# Fitting a minibinder to a sulfate-activating enzyme

A tryptophan flanked by arginines marks this site on the bifunctional sulfate adenylyltransferase subunit 1/adenylylsulfate kinase protein from Rhodanobacteraceae. Facing it is a 64-residue minibinder, two helices joined by a loop.

Target sequence: MHDHTREHAPRWILRPRQQRWLERLLDNELAPLHGFLGRADYDSVLAAMHLADGTPWPFPVTLDVDEAFAATLDAGARIALCSPHGEPLARLDLSDIYYPDHLREVRLLYGHMDRRHPAIVQLLRHTGAVYLGGRVHDWRGVAVPRRPLDDAVGMVSSSHDLWGGNGSLHAIEPVGACVSHLLH

Starting binder: MSEEERREERRRREARFVRQELRRRVAAEPVDEYEDDSEDTRDRLEAALIEIGVELLELMEALL

A model of the two together, with the target as the first chain:
Amino acid sequence: MHDHTREHAPRWILRPRQQRWLERLLDNELAPLHGFLGRADYDSVLAAMHLADGTPWPFPVTLDVDEAFAATLDAGARIALCSPHGEPLARLDLSDIYYPDHLREVRLLYGHMDRRHPAIVQLLRHTGAVYLGGRVHDWRGVAVPRRPLDDAVGMVSSSHDLWGGNGSLHAIEPVGACVSHLLH
Amino acid sequence: MSEEERREERRRREARFVRQELRRRVAAEPVDEYEDDSEDTRDRLEAALIEIGVELLELMEALL
């Protein structure tokens, strides 16, 4: 029988630049955003510098991935966003998968497409072809229990023993975060 | 012109101002003409983009 109770969440290993954007979201430096923009917000921000609902917002906040990873995803997926060292930092609740327009981003944000500008070249060469939109949930500062989450108490604290940085159990108890962030 | 049309016109003007300021910052960023691409330069511009955009968002809300 297939064991779907232990199915792994898809994992995206963040590049350092992507981790910095994620950390700004999780640190509430980009309020009122709670995640990476979906297609409607992305288009609206580029065209008019507001979210689709009219909330002013002047620049896209996006998560780029390659097509191979995107092809493994369904709408509504929950994705583990991991540091370059494999450390889970956040859960992305996927709401949108879309193809961005990188040339339009450059023209609308930078005002010109100068192929000699090293940041423009970096964007055009190394930004993934697919964007993922969705709400992010913070897993930093909460110890991740070493036992399976599905078998553990489902409502382990999000701010407690979520993070097991040294591989030991920081679970549940006052010195470490619990796994409840991983369940919400 | 209705009140809603005046608010929308102001938002468009403010969006143009934010975009112009972002572009000024991008144009002023030091560039080593001998580098092919630079993740560090992109990171600096993105950090500046956030700083400018957040500051301008706060100004825009204070003006509403």
């Amino acid at each position: 029988m297939h064991d779907h109770t232990r199915e792994h969440a898809p994992r995206w290993i963040l590049r350092p630049r992507q981790q910095r954007w994620l950390e700004r979201l999780l640190d509430n430096e980009l309020a009122p955003l709670h995640g990476f923009l979906g297609r409607a917000d992305y288009d609206s921000v580029l065209a008019a510098m507001h979210l689709a609902d009219g909330t002013p917002w002047p620049f896209p906040v996006t998560l780029d991935v390659d097509e191979a990873f995107a092809a493994t995803l369904d709408a509504g997926a929950r994705i583990a966003l991991c540091s370059p060292h494999g450390e889970p930092l956040a859960r992305l609740d996927l709401s949108d998968i879309y193809y961005p327009d990188h040339l339009r981003e450059v023209r609308l944000l930078y005002g010109h497409m100068d192929r000699r500008h090293p940041a423009i070249v970096q964007l055009l060469r190394h930004t993934g072809a697919v964007y993922l939109g969705g709400r992010v949930h913070d897993w930093r500062g909460v110890a991740v229990p070493r036992r399976p989450l599905d078998d553990a108490v489902g409502m382990v604290s999000s701010s407690h023993d979520l993070w097991g940085g040294n591989g030991s159990l920081h679970a549940i108890e006052p010195v470490g975060a619990c796994v409840s962030h991983l369940l919400h | 012109m209705s009140e809603e049309e005046r608010r929308e016109e102001r938002r468009r003007r403010e969006a143009r101002f934010v975009r112009q300021e972002l572009r000024r910052r991008v144009a002023a960023e030091p560039v080593d003409e001998y580098e092919d691409d630079s993740e560090d330069t992109r990171d600096r511009l993105e950090a500046a983009l956030i700083e400018i955009g957040v500051e301008l968002l706060e100004l825009m809300e204070a003006l509403l």

All structures and binding outcomes here are computer predictions, with nothing measured. Each round makes substitutions in the running best binder and is compared with it.

## Round 1

Q: What does V18->L/L45->V/E46->R do to the starting binder?

A: The variant is expected to be a weaker binder and is dropped. Binder E46, on the second helix, makes a salt bridge with target R17 and a hydrogen bond to target W21. Arginine there plausibly repels R17, but the variant cannot be placed reliably, and the other substitutions may contribute.

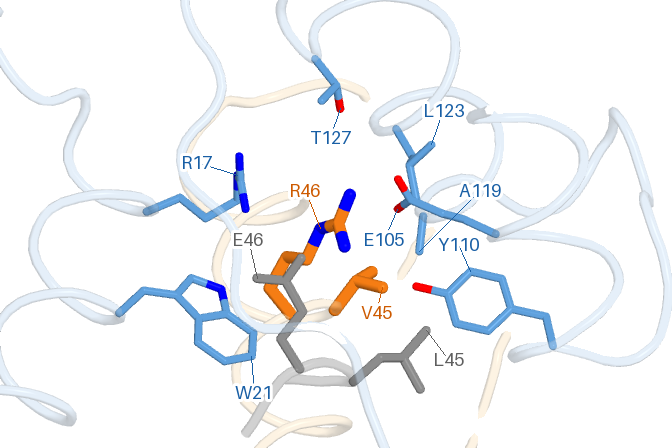
E46->R and L45->V laid onto the earlier pose near target R17, W21 and A119, with old side chains gray, new ones orange and target residues blue. The close-ups each come from a single predicted structure, whose polar contacts are dashed; the discussion ignores those that don't recur across predictions.

## Round 2

Q: How does D43->N/L57->A compare?

A: Predicted binding is about the same, so the start remains the running best. Neutral N43 gives up the salt bridge to target R20, while the smaller A57 keeps target W57 and P58 but loses P56. The binder shifts, and new contacts elsewhere may compensate.

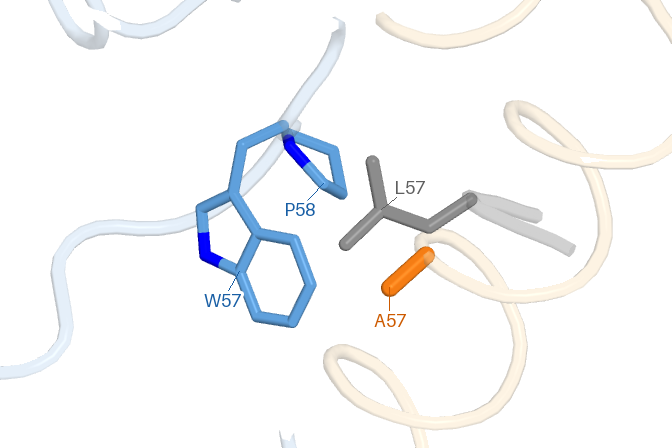
L57->A beside target W57 and P58, with the old binder laid onto the new pose.

## Round 3

Q: What happens with E46->D alone?

A: This is expected to be a stronger binder, and it becomes the running best. Aspartate keeps the salt bridge to target R17 and the hydrogen bond to W21, and now also rests against R17. The shorter acid may hold the same partners with less flexibility to lose.

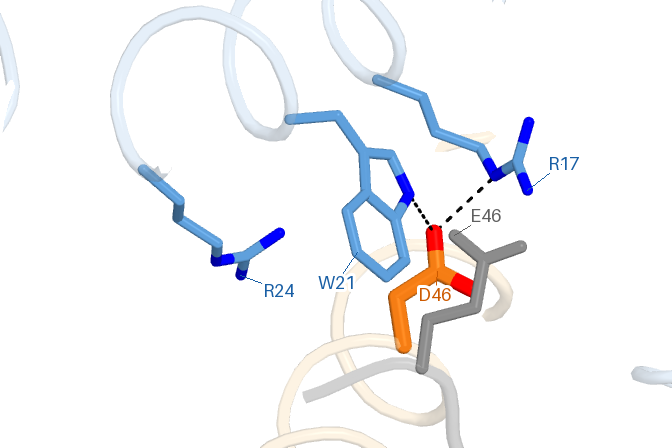
E46->D with target R17, W21 and R24.

## Round 4

Q: What follows from R23->L/D36->V/L57->F?

A: A weaker binder is expected, and nothing is kept. Binder R23, on the first helix, hydrogen-bonds to the backbone of target R107 and L108, which a leucine side chain cannot do. That loss is a plausible cause, though the pose also moves, with V36 against target P118 and F57 against target W57 and P58.

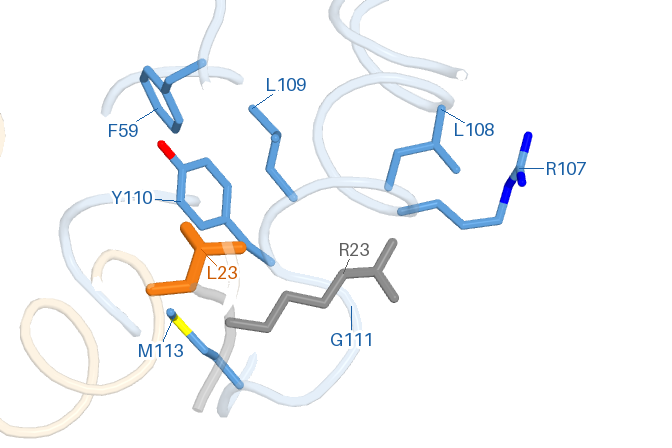
R23->L beside the target stretch from R107 to G111.

## Round 5

Q: And E29->L/T41->A?

A: The result is expected to be a far stronger binder, and both substitutions carry forward. Local contacts do not explain it: binder loop position 29 has no lasting target partner before or after, and A41 loses threonine's contact with target P118. The binder does resettle, with its R19 and R23 reaching target L109 and its V26 reaching M113, so the benefit may be indirect.

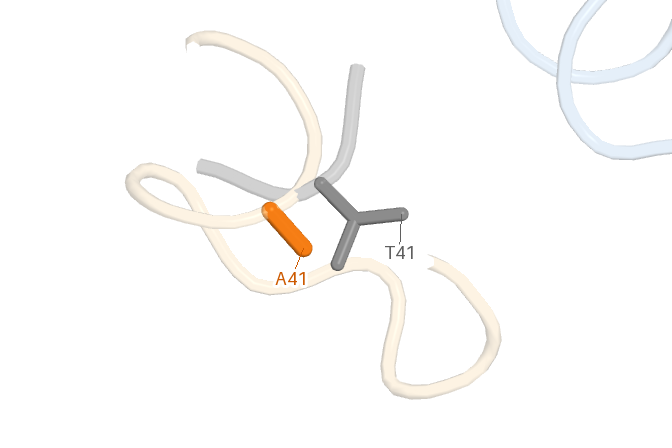
T41->A with the old binder laid onto the new pose and no target residue near enough to draw.

## Round 6

Q: Where does R19->Y/R42->S lead?

A: It is expected to give a far weaker binder, so both arginines stay. Binder R19 hydrogen-bonds to the backbone of target V45, L46 and L108; tyrosine keeps V45 and L46 but loses L108 and the contact with L109. Binder S42 still bonds to target Q122 but lacks arginine's packing against Q122 and H126. Lost reach at either position could matter.

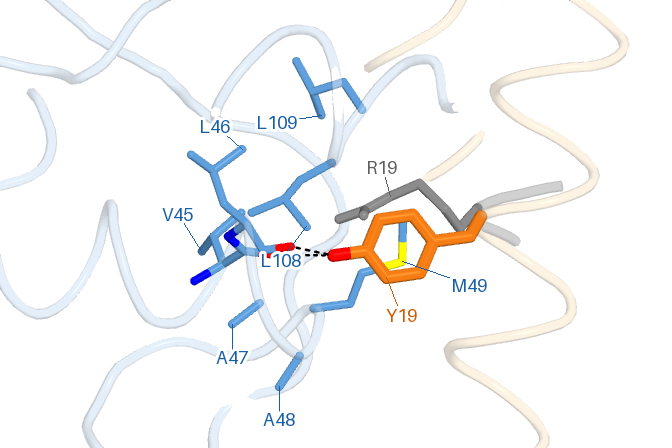
R19->Y among target V45, L46, M49, L108 and L109.

## Round 7

Q: How does R19->F/L45->I fare?

A: Expected to be a weaker binder, it is set aside. Phenylalanine lies against target A47 and M49, but its ring cannot replace arginine's hydrogen bonds to the backbone. Binder I45 keeps target P118 and loses Q122. This fits a need for hydrogen-bond donors at position 19 without isolating it.

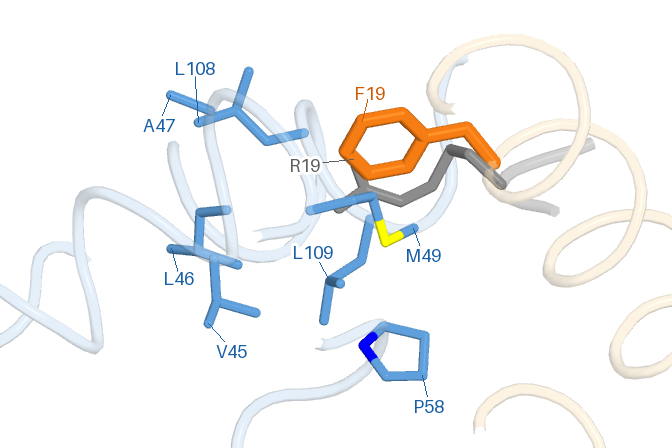
R19->F near target V45, L46, A47, M49 and L108.

## Round 8

Q: What is the effect of A27->V/L49->G?

A: A far weaker binder is expected, and the pair is discarded. Binder V27 makes firmer contact with target M113, while G49 loses leucine's contact with target A119. Glycine removes a hydrophobic side chain and tends to destabilize helices, making it the likelier cause.

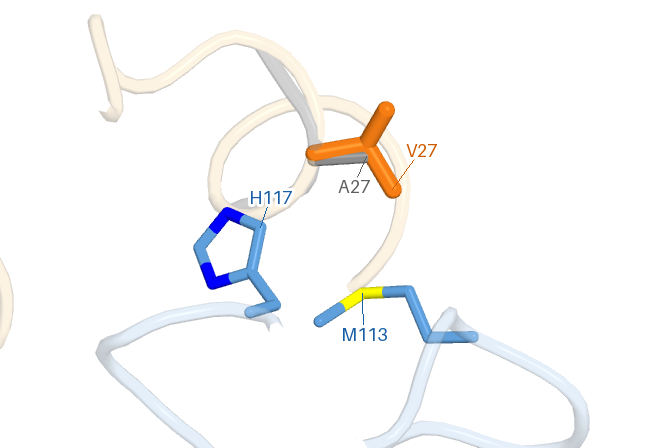
A27->V with target M113 and H117.

## Round 9

Q: What about E14->V/A41->T/E61->K?

A: This variant is expected to be a stronger binder and takes over as the running best. Near the end of the second helix, K61 hydrogen-bonds to the backbone of target A31, which glutamate only grazes. Neither binder V14 nor the restored T41 holds a target contact. The new bond may help, but the credit belongs to the set.

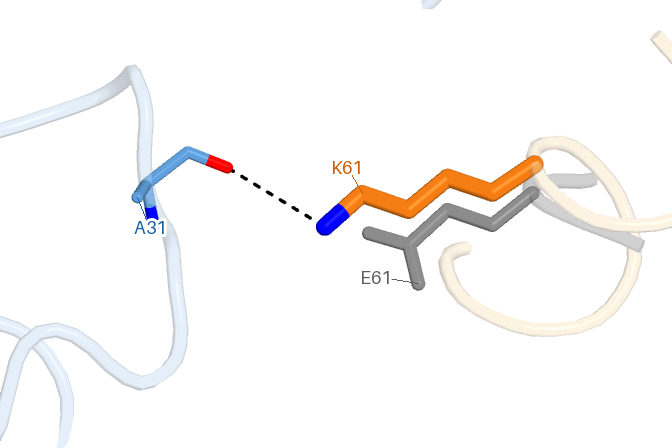
E61->K beside target A31.

## Round 10

Q: What does I50->Q do?

A: It is expected to be an equally good binder, give or take, and I50 stays. Isoleucine sits against target R17, R20 and W21. Glutamine keeps R20 and W21 and hydrogen-bonds to the R17 backbone, perhaps an even trade.

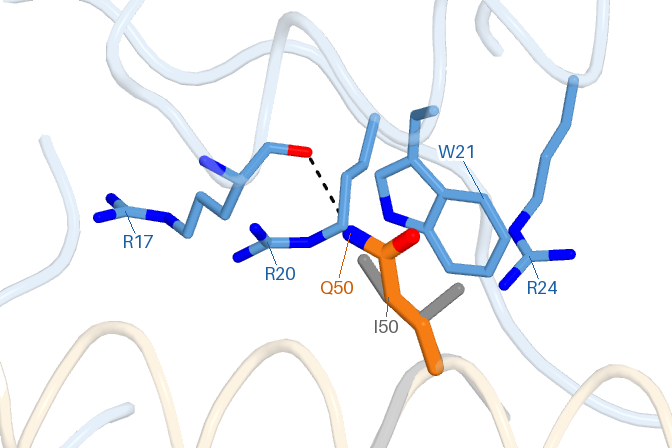
I50->Q among target R17, R20, W21 and R24.

## Round 11

Q: How does Y34->R/R42->N/D43->Q turn out?

A: The design is expected to be a weaker binder and is not kept. In the binder's loop, R34 loses tyrosine's contact with target P118. Binder N42 loses target H126 and the backbone hydrogen bond to Q122, and binder Q43 loses the salt bridge to target R20. Binder R19 sheds hydrogen bonds too, so no single cause stands out.

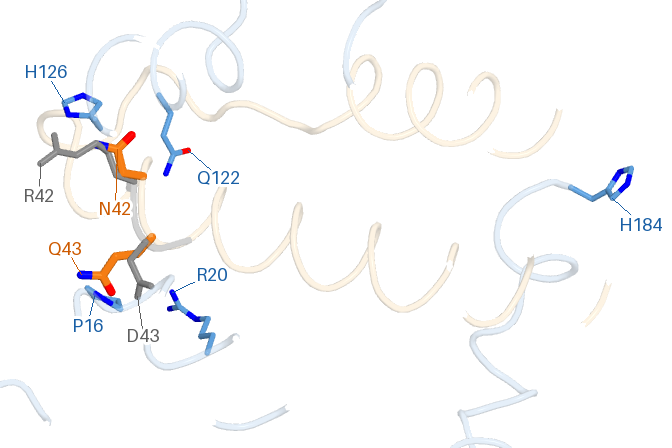
R42->N and D43->Q with target P16, R20, Q122 and H126.

## Round 12

Q: What comes of F17->I/D43->N?

A: Expected binding hardly changes, and the running best stands. Binder position 17 has no stable target contact either way. Binder N43 still touches target P16 but loses the R20 salt bridge, suggesting, as in round 2, that this charge pair is dispensable.

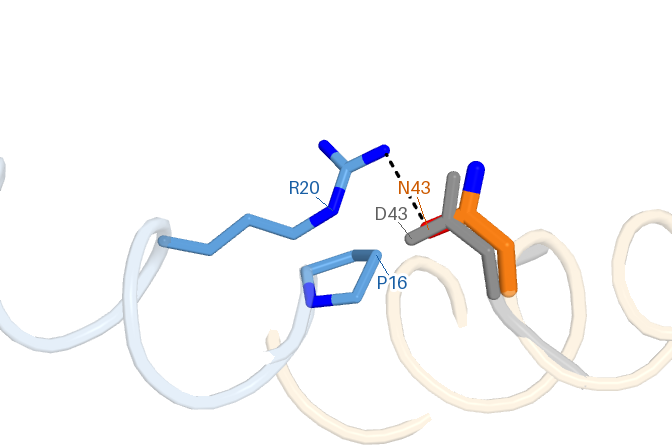
D43->N beside target P16 and R20.

## Round 13

Q: How does the binder respond to V18->D/R23->H/L64->R?

A: It is expected to be a weaker binder, so the set is dropped. Binder H23 preserves the hydrogen bonds to the backbone of target L108 and L109 and adds G111. However, D18 and R64 barely reach target M49 and P56, against which valine and leucine sit. Placing charges beside these nonpolar residues is a plausible cost.

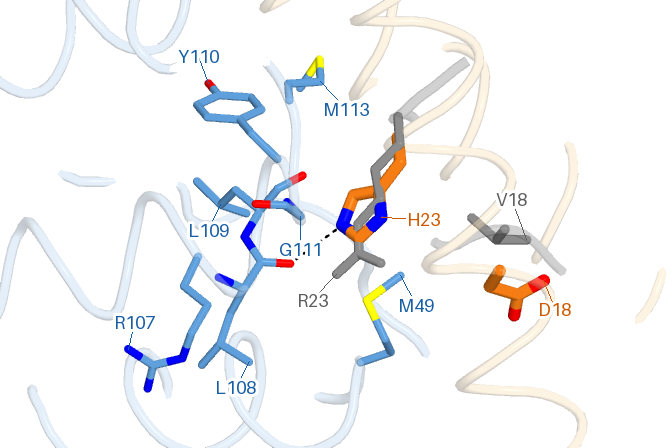
R23->H and V18->D with target M49, L108, L109, Y110 and G111.

## Round 14

Q: What happens with V54->I?

A: A comparable binder is expected, and valine is retained. Binder V54 touches target R24, and the larger isoleucine also reaches W21. That extra contact apparently adds little.

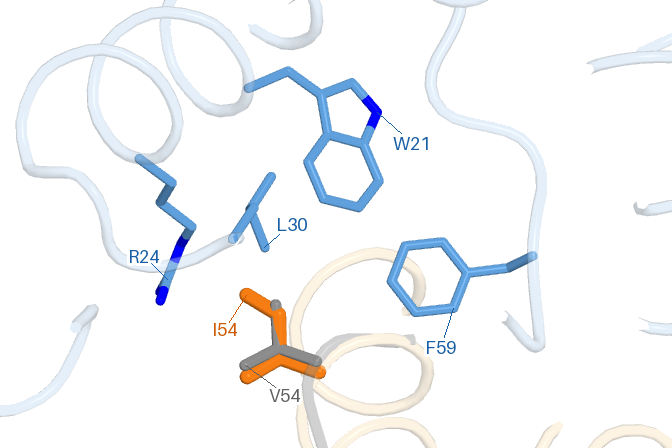
V54->I near target W21, R24, L30 and F59.

## Round 15

Q: And I50->M?

A: Predicted binding stays about level, so I50 remains. Methionine keeps target R20 and W21 while exchanging R17 for R24. Together with round 10, this suggests that the position accepts various uncharged side chains of similar bulk.

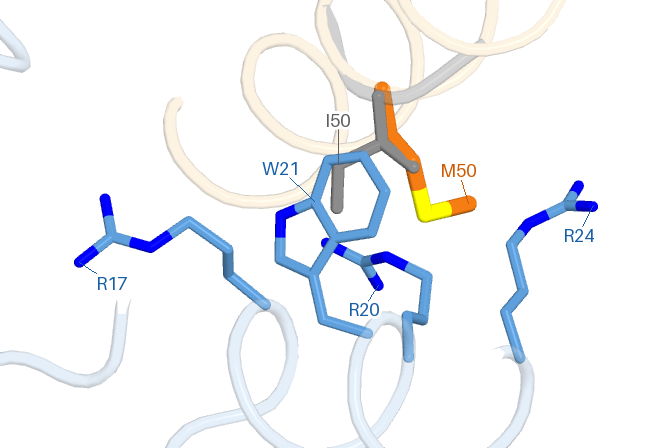
I50->M among target R17, R20, W21 and R24.

## Round 16

Q: What does E39->S/M60->K/K61->Y bring?

A: This is expected to be a weaker binder and is set aside. Binder M60 nestles among target M49, P56, W57 and P58, whereas lysine keeps only P56, probably because its charge suits that nonpolar patch poorly. Binder Y61 also loses the hydrogen bond to target A31, while position 39 has no lasting contact either way.

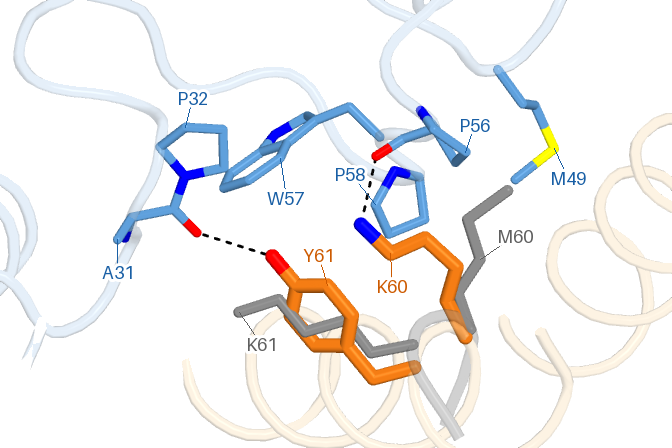
M60->K and K61->Y with target A31, M49, P56, W57 and P58.

## What this target wants

The overall best comes from round 9. It carries E14->V/E29->L/E46->D/E61->K and is expected to be a far stronger binder than the start.

Final binder: MSEEERREERRRRVARFVRQELRRRVAALPVDEYEDDSEDTRDRLDAALIEIGVELLELMKALL

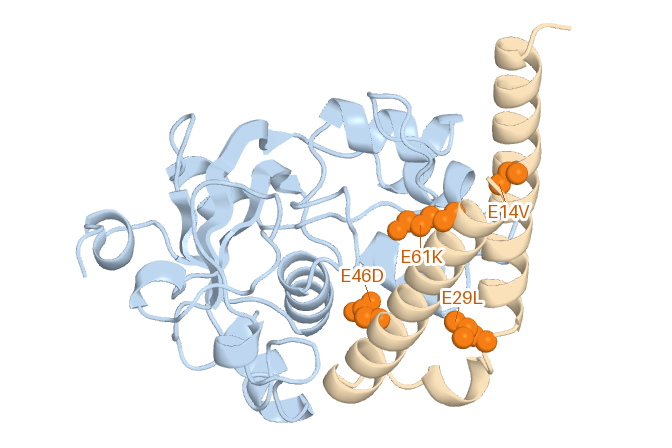
The whole final complex, with the target pale blue, the binder pale orange and side chains that differ from the start as orange spheres.

On the binder's first helix, the predictions favor hydrogen-bond donors facing the target's backbone: R19 spans target V45, L46 and L108, and R23 meets target L108 and L109. On the second helix, they favor a short acid at position 46 opposite target R17, the only gain traced to a single substitution. Binder R42 against target Q122 and H126, and K61 toward target A31, have support only from grouped changes, as does L29, which has no clear interface role.

The predictions also favor nonpolar side chains on nonpolar surfaces: binder V18, M60 and L64 around target M49 and P56 to P58, and binder L49 against target A119. Binder positions 43, 50 and 54 appear tolerant of modest changes. The variants predicted to be weaker suggest what to avoid: a positive charge facing target R17, charges on the nonpolar patch, aromatic rings at binder position 19, shorter side chains at 42 and glycine within the second helix.